Target, an HPt domain-containing protein from Salipiger: MKLLQGRFIDGLPEMLRPVKETLGRENVELAEIHDLHRILHEAAGNAGMLGFTDLHRLLKDALRMLETAEAENRTLTDPERNALIVALAGIMRAREAAL

Starting design, a 94-residue minibinder: SIREEVAVVLKKVLKEFRRVLERLLAVPDATKDDLYDVQYKIRMIKGLSPYVDGATKEELKSFLRVAIEALERQDVPGKEEVIEEARRLIEEIG

Folding the sequences together gives this model.
Amino acid sequence: MKLLQGRFIDGLPEMLRPVKETLGRENVELAEIHDLHRILHEAAGNAGMLGFTDLHRLLKDALRMLETAEAENRTLTDPERNALIVALAGIMRAREAAL
Amino acid sequence: SIREEVAVVLKKVLKEFRRVLERLLAVPDATKDDLYDVQYKIRMIKGLSPYVDGATKEELKSFLRVAIEALERQDVPGKEEVIEEARRLIEEIG
């Protein structure tokens, strides 16, 4: 597991870079929300498969924030976008703890 | 070794994949999240397949064929792209 775990942990910032960039804009389109969902789902899946339990939980929490906007067929509210930005920072802190 | 690590991860991936596919074959109400879960499993298989033996490759292709069947039954936007990914991977594995 150490080889695959190391590849995942080392690569997570680049995997999530598009998420951070998209959330940094005020105008997030619905198609972009679907892309964020796909990226976060992949990251959560990898975290779960490789035994990063805290990262897995935090990534799934972020996914739930997107799912409400998707279910309502709308883009993110400002509170939702800000909550995701905070969640992403928490994910990166949990990554550092896993190093 | 990488092959030993792949064997452990792949066992987990296929166990979860079986659960999802059995549900989707039984009830045709896939969500967008289900579609992305299937797509993720396909992409995991793609990344892990170079490190497995021929018997395992045949098992992987069997899962991919079932995935295609399960998705064809669904009415979820984007399924065709995921079906095509699975078809290409079957050919790639050989």
């Amino acid at each position: 597991m150490k080889l695959l775990q190391g590849r995942f942990i080392d690569g997570l910032p680049e995997m999530l870079r598009p998420v951070k960039e998209t959330l940094g804009r005020e105008n997030v389109e619905l198609a972009e929300i679907h892309d964020l969902h796909r990226i976060l789902h992949e990251a959560a899946g990898n975290a779960g498969m490789l035994g990063f339990t805290d990262l897995h939980r935090l990534l799934k929490d972020a996914l739930r924030m997107l799912e409400t906007a998707e279910a309502e067929n709308r883009t993110l509210t400002d509170p939702e976008r800000n909550a995701l930005i905070v969640a992403l920072a928490g994910i990166m802190r949990a990554r550092e703890a896993a190093l | 070794s990488i092959r030993e690590e792949v064997a452990v991860v792949l066992k987990k991936v296929l166990k979860e994949f079986r659960r999802v596919l059995e549900r989707l074959l039984a009830v045709p109400d896939a969500t967008k999240d289900d579609l992305y879960d299937v797509q993720y499993k396909i992409r995991m298989i793609k990344g892990l397949s170079p490190y497995v033996d021929g018997a395992t490759k045949e098992e992987l292709k069997s899962f991919l064929r079932v995935a295609i069947e399960a998705l064809e039954r669904q009415d979820v936007p984007g399924k065709e792209e995921v079906i095509e990914e699975a078809r290409r991977l079957i050919e790639e594995i050989g």

The site comprised the target's N-terminal residues, Met1 to Leu4, and a helical surface including His37, Arg38, His41, Glu42, Gly45, Asn46 and Met49. The binder's first helix lay against the target's N-terminus and Met49, while its second helix covered the rest. All structures and outcomes here were computed, and no binding was measured in an experiment.

## Step 1: Lys12 and Arg43

With tyrosine in place of Lys12 and isoleucine in place of Arg43, the binder ranked far lower than the starting design. Lys12, in helix 1, had rested against target Met49 and hydrogen-bonded to its backbone, while Arg43, in helix 2, had only grazed target Arg38. The variant could not be placed reliably on the target, and the blame could not be divided between the changes.

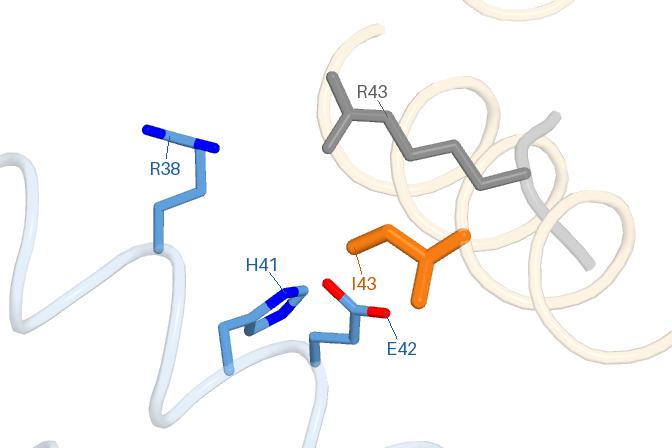
Isoleucine in place of Arg43, with the old side chain gray, the new one orange, and target Arg38, His41 and Glu42 blue. Each close-up shows one of several predicted models, with close polar atoms joined by dashes; some don't hold up in repeat predictions, and the text doesn't count them.

## Step 2: Tyr36 and Arg43

Tryptophan in place of Tyr36 and lysine in place of Arg43 made predicted affinity fall sharply. Tyr36, in helix 2, had lain against target His37 and His41, and no dependable complex emerged for the variant. Keeping a positive charge at binder position 43 was not enough here, although the larger ring could also have been responsible.

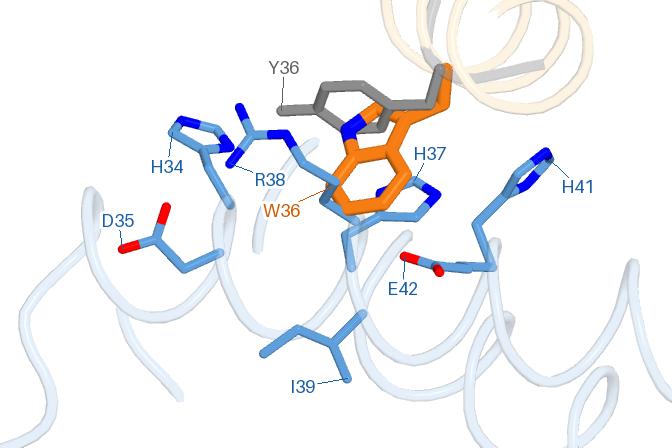
Tryptophan in place of Tyr36, overlaid on the earlier pose near target His37, Arg38 and His41.

## Step 3: Ser1 and Arg43

Lysine in place of Ser1, together with histidine in place of Arg43, greatly reduced predicted binding. Ser1, at the binder's tip, had merely brushed target Leu3. With both original residues so lightly engaged, the contacts did not explain why the binding mode became uncertain.

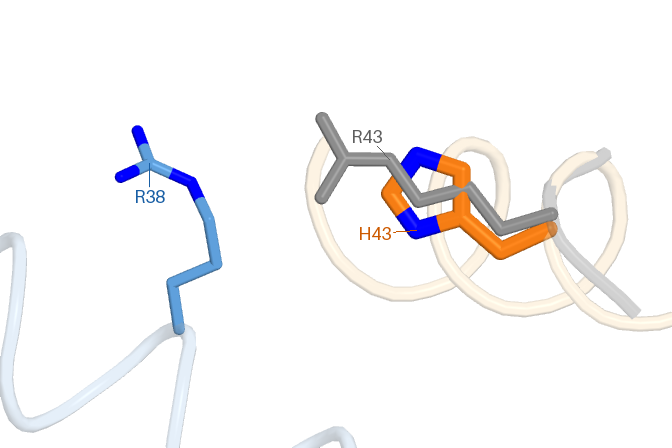
Histidine in place of Arg43, overlaid on the earlier pose beside target Arg38.

## Step 4: Arg43

Serine in place of Arg43, made alone, left the modelled interaction much weaker and the binder's placement unresolved. Replacing this arginine could therefore be costly by itself, and may have contributed to the previous three results. Its marginal contact with target Arg38 offered no clear reason.

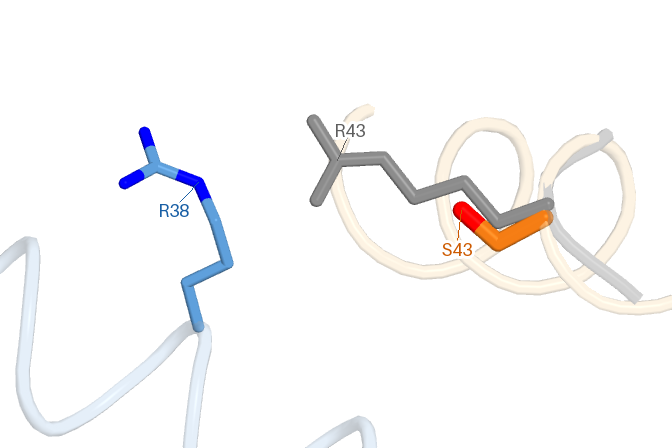
Serine in place of Arg43, superimposed on the earlier pose with target Arg38.

## Step 5: Lys12

Arginine in place of Lys12 was inferior by the score. The charge was preserved, but no trustworthy pose showed whether the contacts with target Met49 survived. Perhaps the slender lysine fitted there better than a broad guanidinium group or the tyrosine ring of step 1.

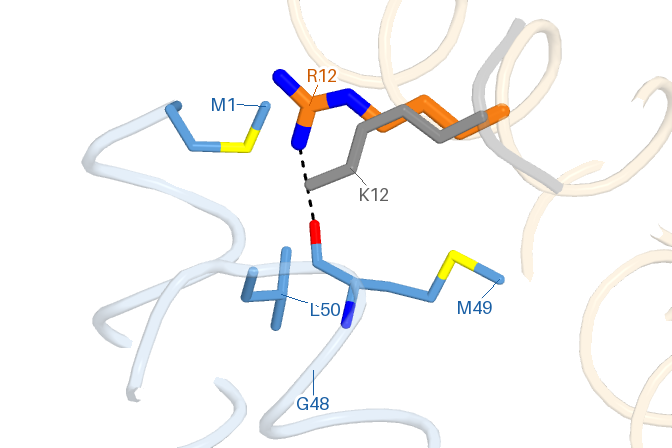
Arginine in place of Lys12, with target Met1, Gly48, Met49 and Leu50.

## Step 6: Glu5 and Asp37

Isoleucine in place of Glu5 and glutamate in place of Asp37 ranked far lower, so the starting design remained the current lead. Glu5, in helix 1, had hydrogen-bonded to the target backbone from Met1 to Leu4, and Asp37, in helix 2, had touched target His41. A carboxylate suits the exposed amide groups at the start of a helix, whereas an isoleucine side chain cannot bond to them. That was a plausible cause, though the changes came together and the new pose was unreliable.

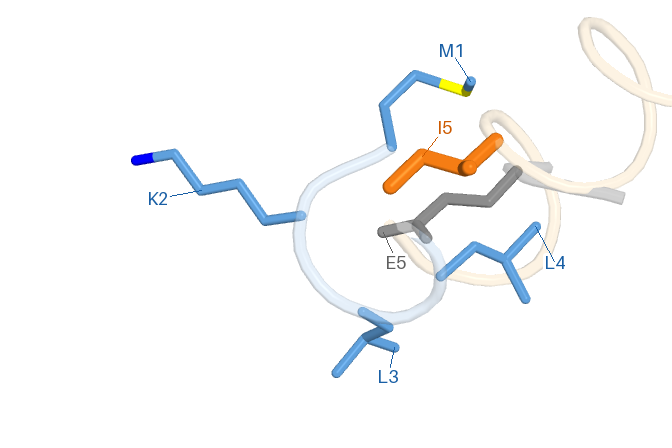
Isoleucine in place of Glu5, overlaid on the earlier pose with target Met1, Lys2, Leu3 and Leu4.

## Step 7: Tyr40

With tryptophan in place of Tyr40, predicted affinity rose, and this design became the current lead. The tyrosine, in helix 2, had contacted target Glu42, Gly45 and Asn46, hydrogen-bonding to the last two. Tryptophan gave up those bonds but covered target Glu42, Gly45 and Met49, suggesting that its broad ring suited the surface offered by glycine and methionine. Binder Arg43 also gained a salt bridge to target Glu42, while binder Glu16 and Asp37 lost their packing.

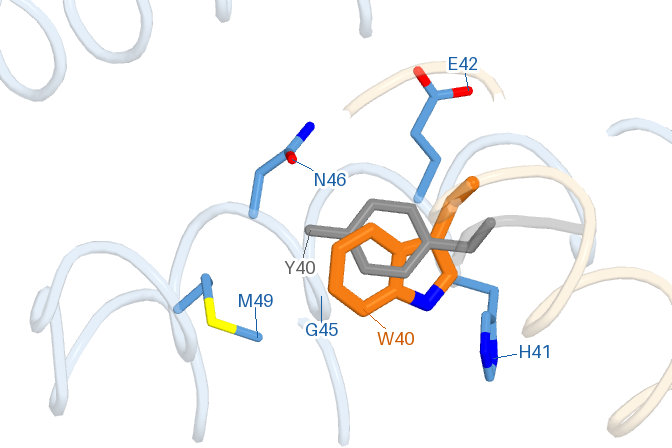
Tryptophan in place of Tyr40, with target Glu42, Gly45, Asn46 and Met49.

## Step 8: Tyr36 and Trp40

Phenylalanine in place of Tyr36 and glutamine in place of Trp40 improved predicted binding, and both were carried forward. Phe36 kept the ring's contacts with target His37, Arg38 and His41. Gln40 no longer reached target Met49, but stayed against target Glu42 and Gly45 and hydrogen-bonded to Asn46. Helix 1 also gained contacts with target Gly48, Met49 and Leu50. A large ring at binder position 40 was evidently dispensable, though neither change could be credited alone.

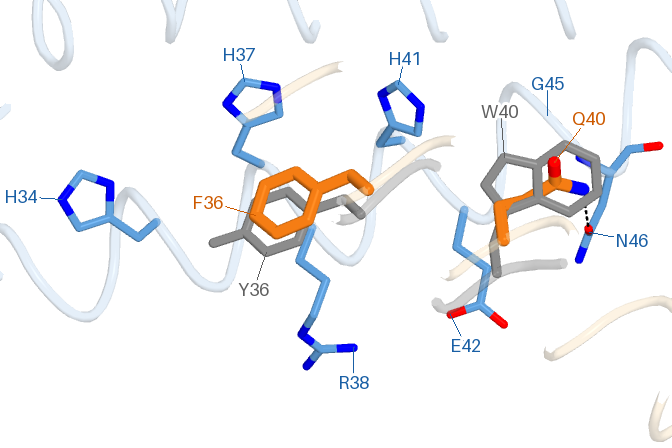
Glutamine in place of Trp40 and phenylalanine in place of Tyr36, with target His37, Arg38, His41, Glu42, Gly45 and Asn46.

## Step 9: Val9

Alanine in place of Val9 caused a steep fall in predicted affinity. From helix 1, the valine had nestled among target Met1, Leu4 and Leu50. Alanine was probably too small to fill this hydrophobic patch, and the variant had no convincing docked position.

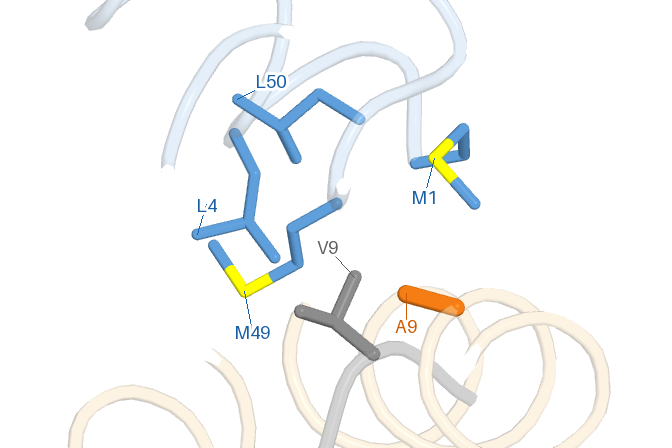
Alanine in place of Val9, with target Met1, Leu4, Met49 and Leu50.

## Step 10: Ile2 and Gln39

The variant with asparagine in place of Ile2 and glycine in place of Gln39 was far inferior by the score, and its pose was uncertain. Ile2, in helix 1, had leaned on target Leu3 and Leu4, while Gln39 only skimmed target Arg38 in the current lead. Either a polar group against the leucines or a flexible glycine within helix 2 could have done the damage.

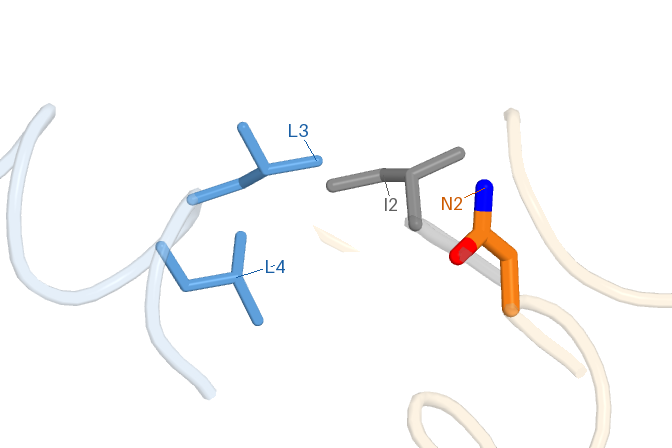
Asparagine in place of Ile2, superimposed on the earlier pose with target Leu3 and Leu4.

## Step 11: Tyr51

With isoleucine in place of Tyr51, the modelled interaction got much weaker. This loop tyrosine had made only glancing contact with target Arg7, and the variant gave no reliable complex to compare. Tyrosine can stack against arginine or hydrogen-bond to it, but so light a contact did not account for so large a loss.

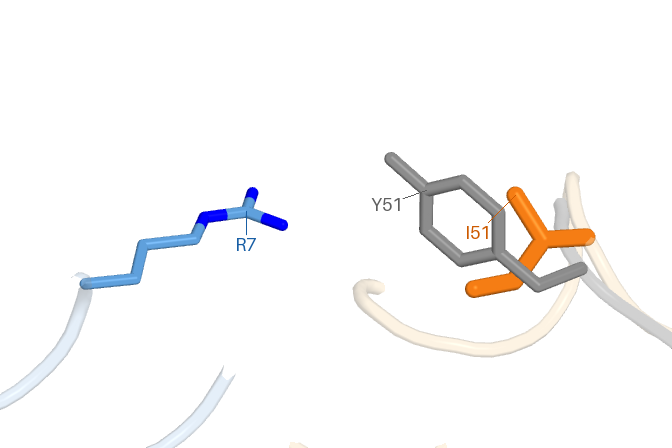
Isoleucine in place of Tyr51, overlaid on the earlier pose beside target Arg7.

## Step 12: Gln39

Tryptophan in place of Gln39 ranked higher and became part of the current lead. Where glutamine had hardly reached target Arg38, the indole lay against it and hydrogen-bonded to target Glu42. An aromatic face is a good partner for arginine, which may explain the gain. Binder Asp37 also formed a hydrogen bond to target His41, binder Glu81 in helix 4 formed a salt bridge to target Arg38, and binder Arg43 no longer sat close to that like charge.

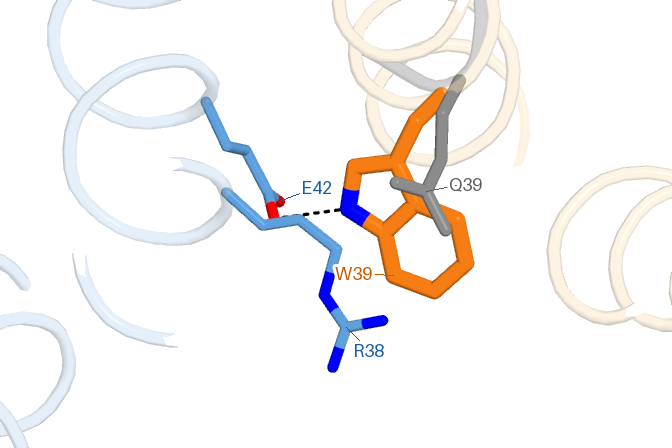
Tryptophan in place of Gln39, with target Arg38 and Glu42.

## Step 13: Lys15

Arginine in place of Lys15 left predicted binding essentially unchanged and was not kept. Neither side chain at this helix 1 position made lasting contact with the target. The hydrogen bond from binder Lys12 to the backbone of target Met49 disappeared at no evident cost.

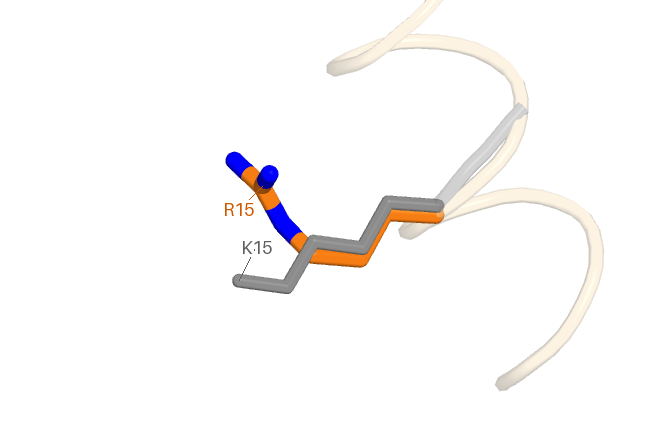
Arginine in place of Lys15, with no target residue near enough to be drawn.

## Step 14: Phe36 and Gln40

Tyrosine in place of Phe36 and glutamate in place of Gln40 made the modelled interaction stronger, and both entered the current lead. The restored tyrosine kept the ring contacts and added a hydrogen bond to target Glu70, which phenylalanine's side chain could not make. Glu40 stayed over target Gly45 but exchanged target Glu42 and Asn46 for packing and a hydrogen bond with His41. Either new bond might have helped. Elsewhere, binder Val8 met target Met1 and binder Met44 met target Gly45, while some other helix 1 contacts were lost.

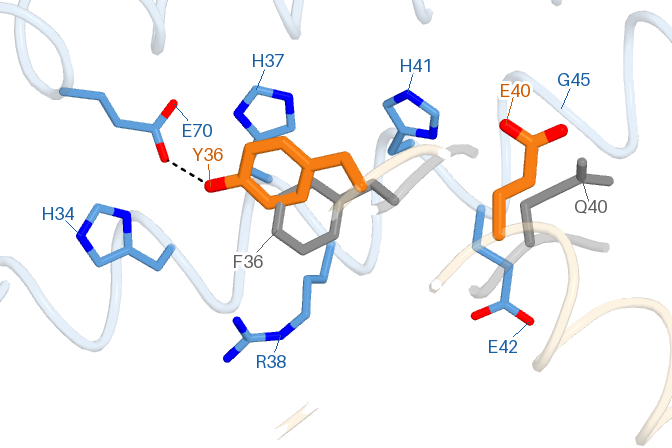
Tyrosine in place of Phe36 and glutamate in place of Gln40, with target His37, Arg38, His41, Gly45 and Glu70.

## Step 15: Glu5 and Trp39

With tyrosine in place of Glu5 and aspartate in place of Trp39, predicted binding was greatly reduced and no credible pose remained. The pair removed both the carboxylate that held the target's N-terminal backbone and the ring that covered target Arg38, so either loss could have mattered.

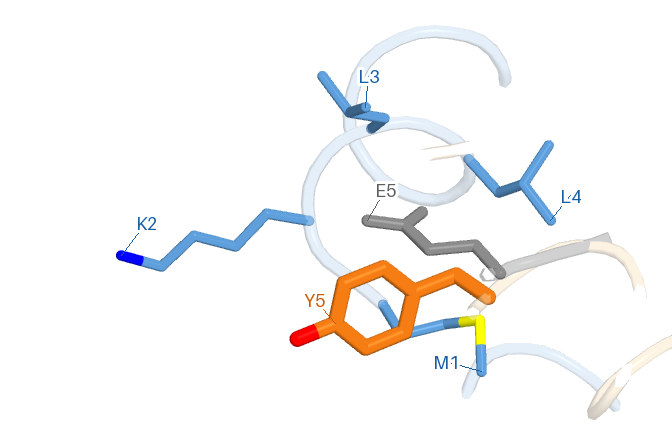
Tyrosine in place of Glu5, superimposed on the earlier pose with target Met1, Lys2, Leu3 and Leu4.

## Step 16: Trp39

Glutamate in place of Trp39 ranked far lower than the current lead, even though it formed a salt bridge with target Arg38. The ring's packing was gone, binder Tyr36 lost its hydrogen bond to target Glu70, and binder Arg43 again lay near the like charge of target Arg38. Charge pairing apparently could not replace the aromatic contact and the arrangement around it.

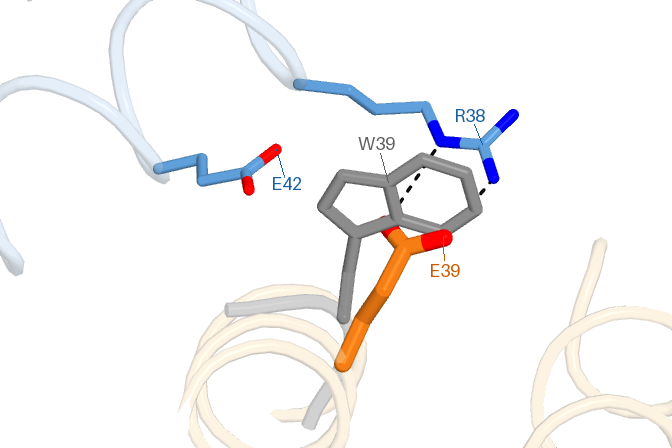
Glutamate in place of Trp39, with target Arg38 and Glu42.

## The design and its interface

The best design overall came from step 14: SIREEVAVVLKKVLKEFRRVLERLLAVPDATKDDLYDVWEKIRMIKGLSPYVDGATKEELKSFLRVAIEALERQDVPGKEEVIEEARRLIEEIG

It ranked far higher than the start and had a confidently predicted interface, yet differed only by tryptophan in place of Gln39 and glutamate in place of Tyr40.

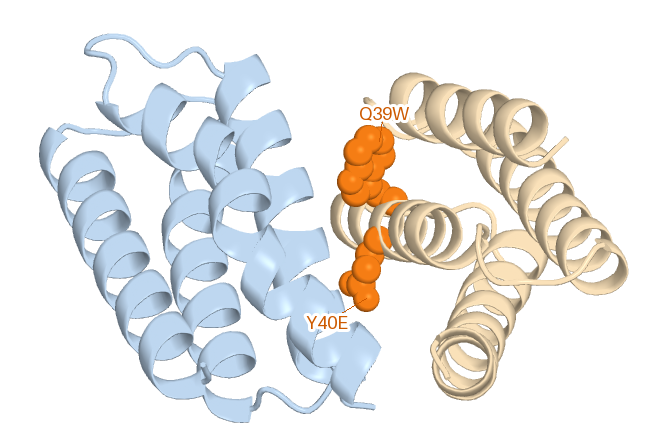
The whole final complex, with the target pale blue, the binder pale orange and the side chains that differ from the start as orange spheres.

On binder helix 1, the predictions favored a hydrophobic side chain larger than alanine at position 9, facing target Met1 and Leu4, and lysine at position 12, beside target Met49. They were also consistent with a need for a carboxylate at position 5, to cap the target's N-terminal helix, and a nonpolar residue at position 2, although neither position was changed alone.

On binder helix 2, they favored tryptophan at position 39 against target Arg38, and arginine at position 43, which ended up paired with target Glu42. Position 40 accepted varied chemistry and did best as glutamate bonded to target His41, in combination with binder Tyr36 reaching target Glu70. Beyond that helix, binder Tyr51 was worth keeping, and in the best design it hydrogen-bonded to target Arg7.

The clearest things to avoid in the binder, by these predictions, were alanine at position 9, arginine at 12, serine at 43, isoleucine at 51, and trading the ring at 39 for an acid, however attractive a salt bridge to target Arg38 might look.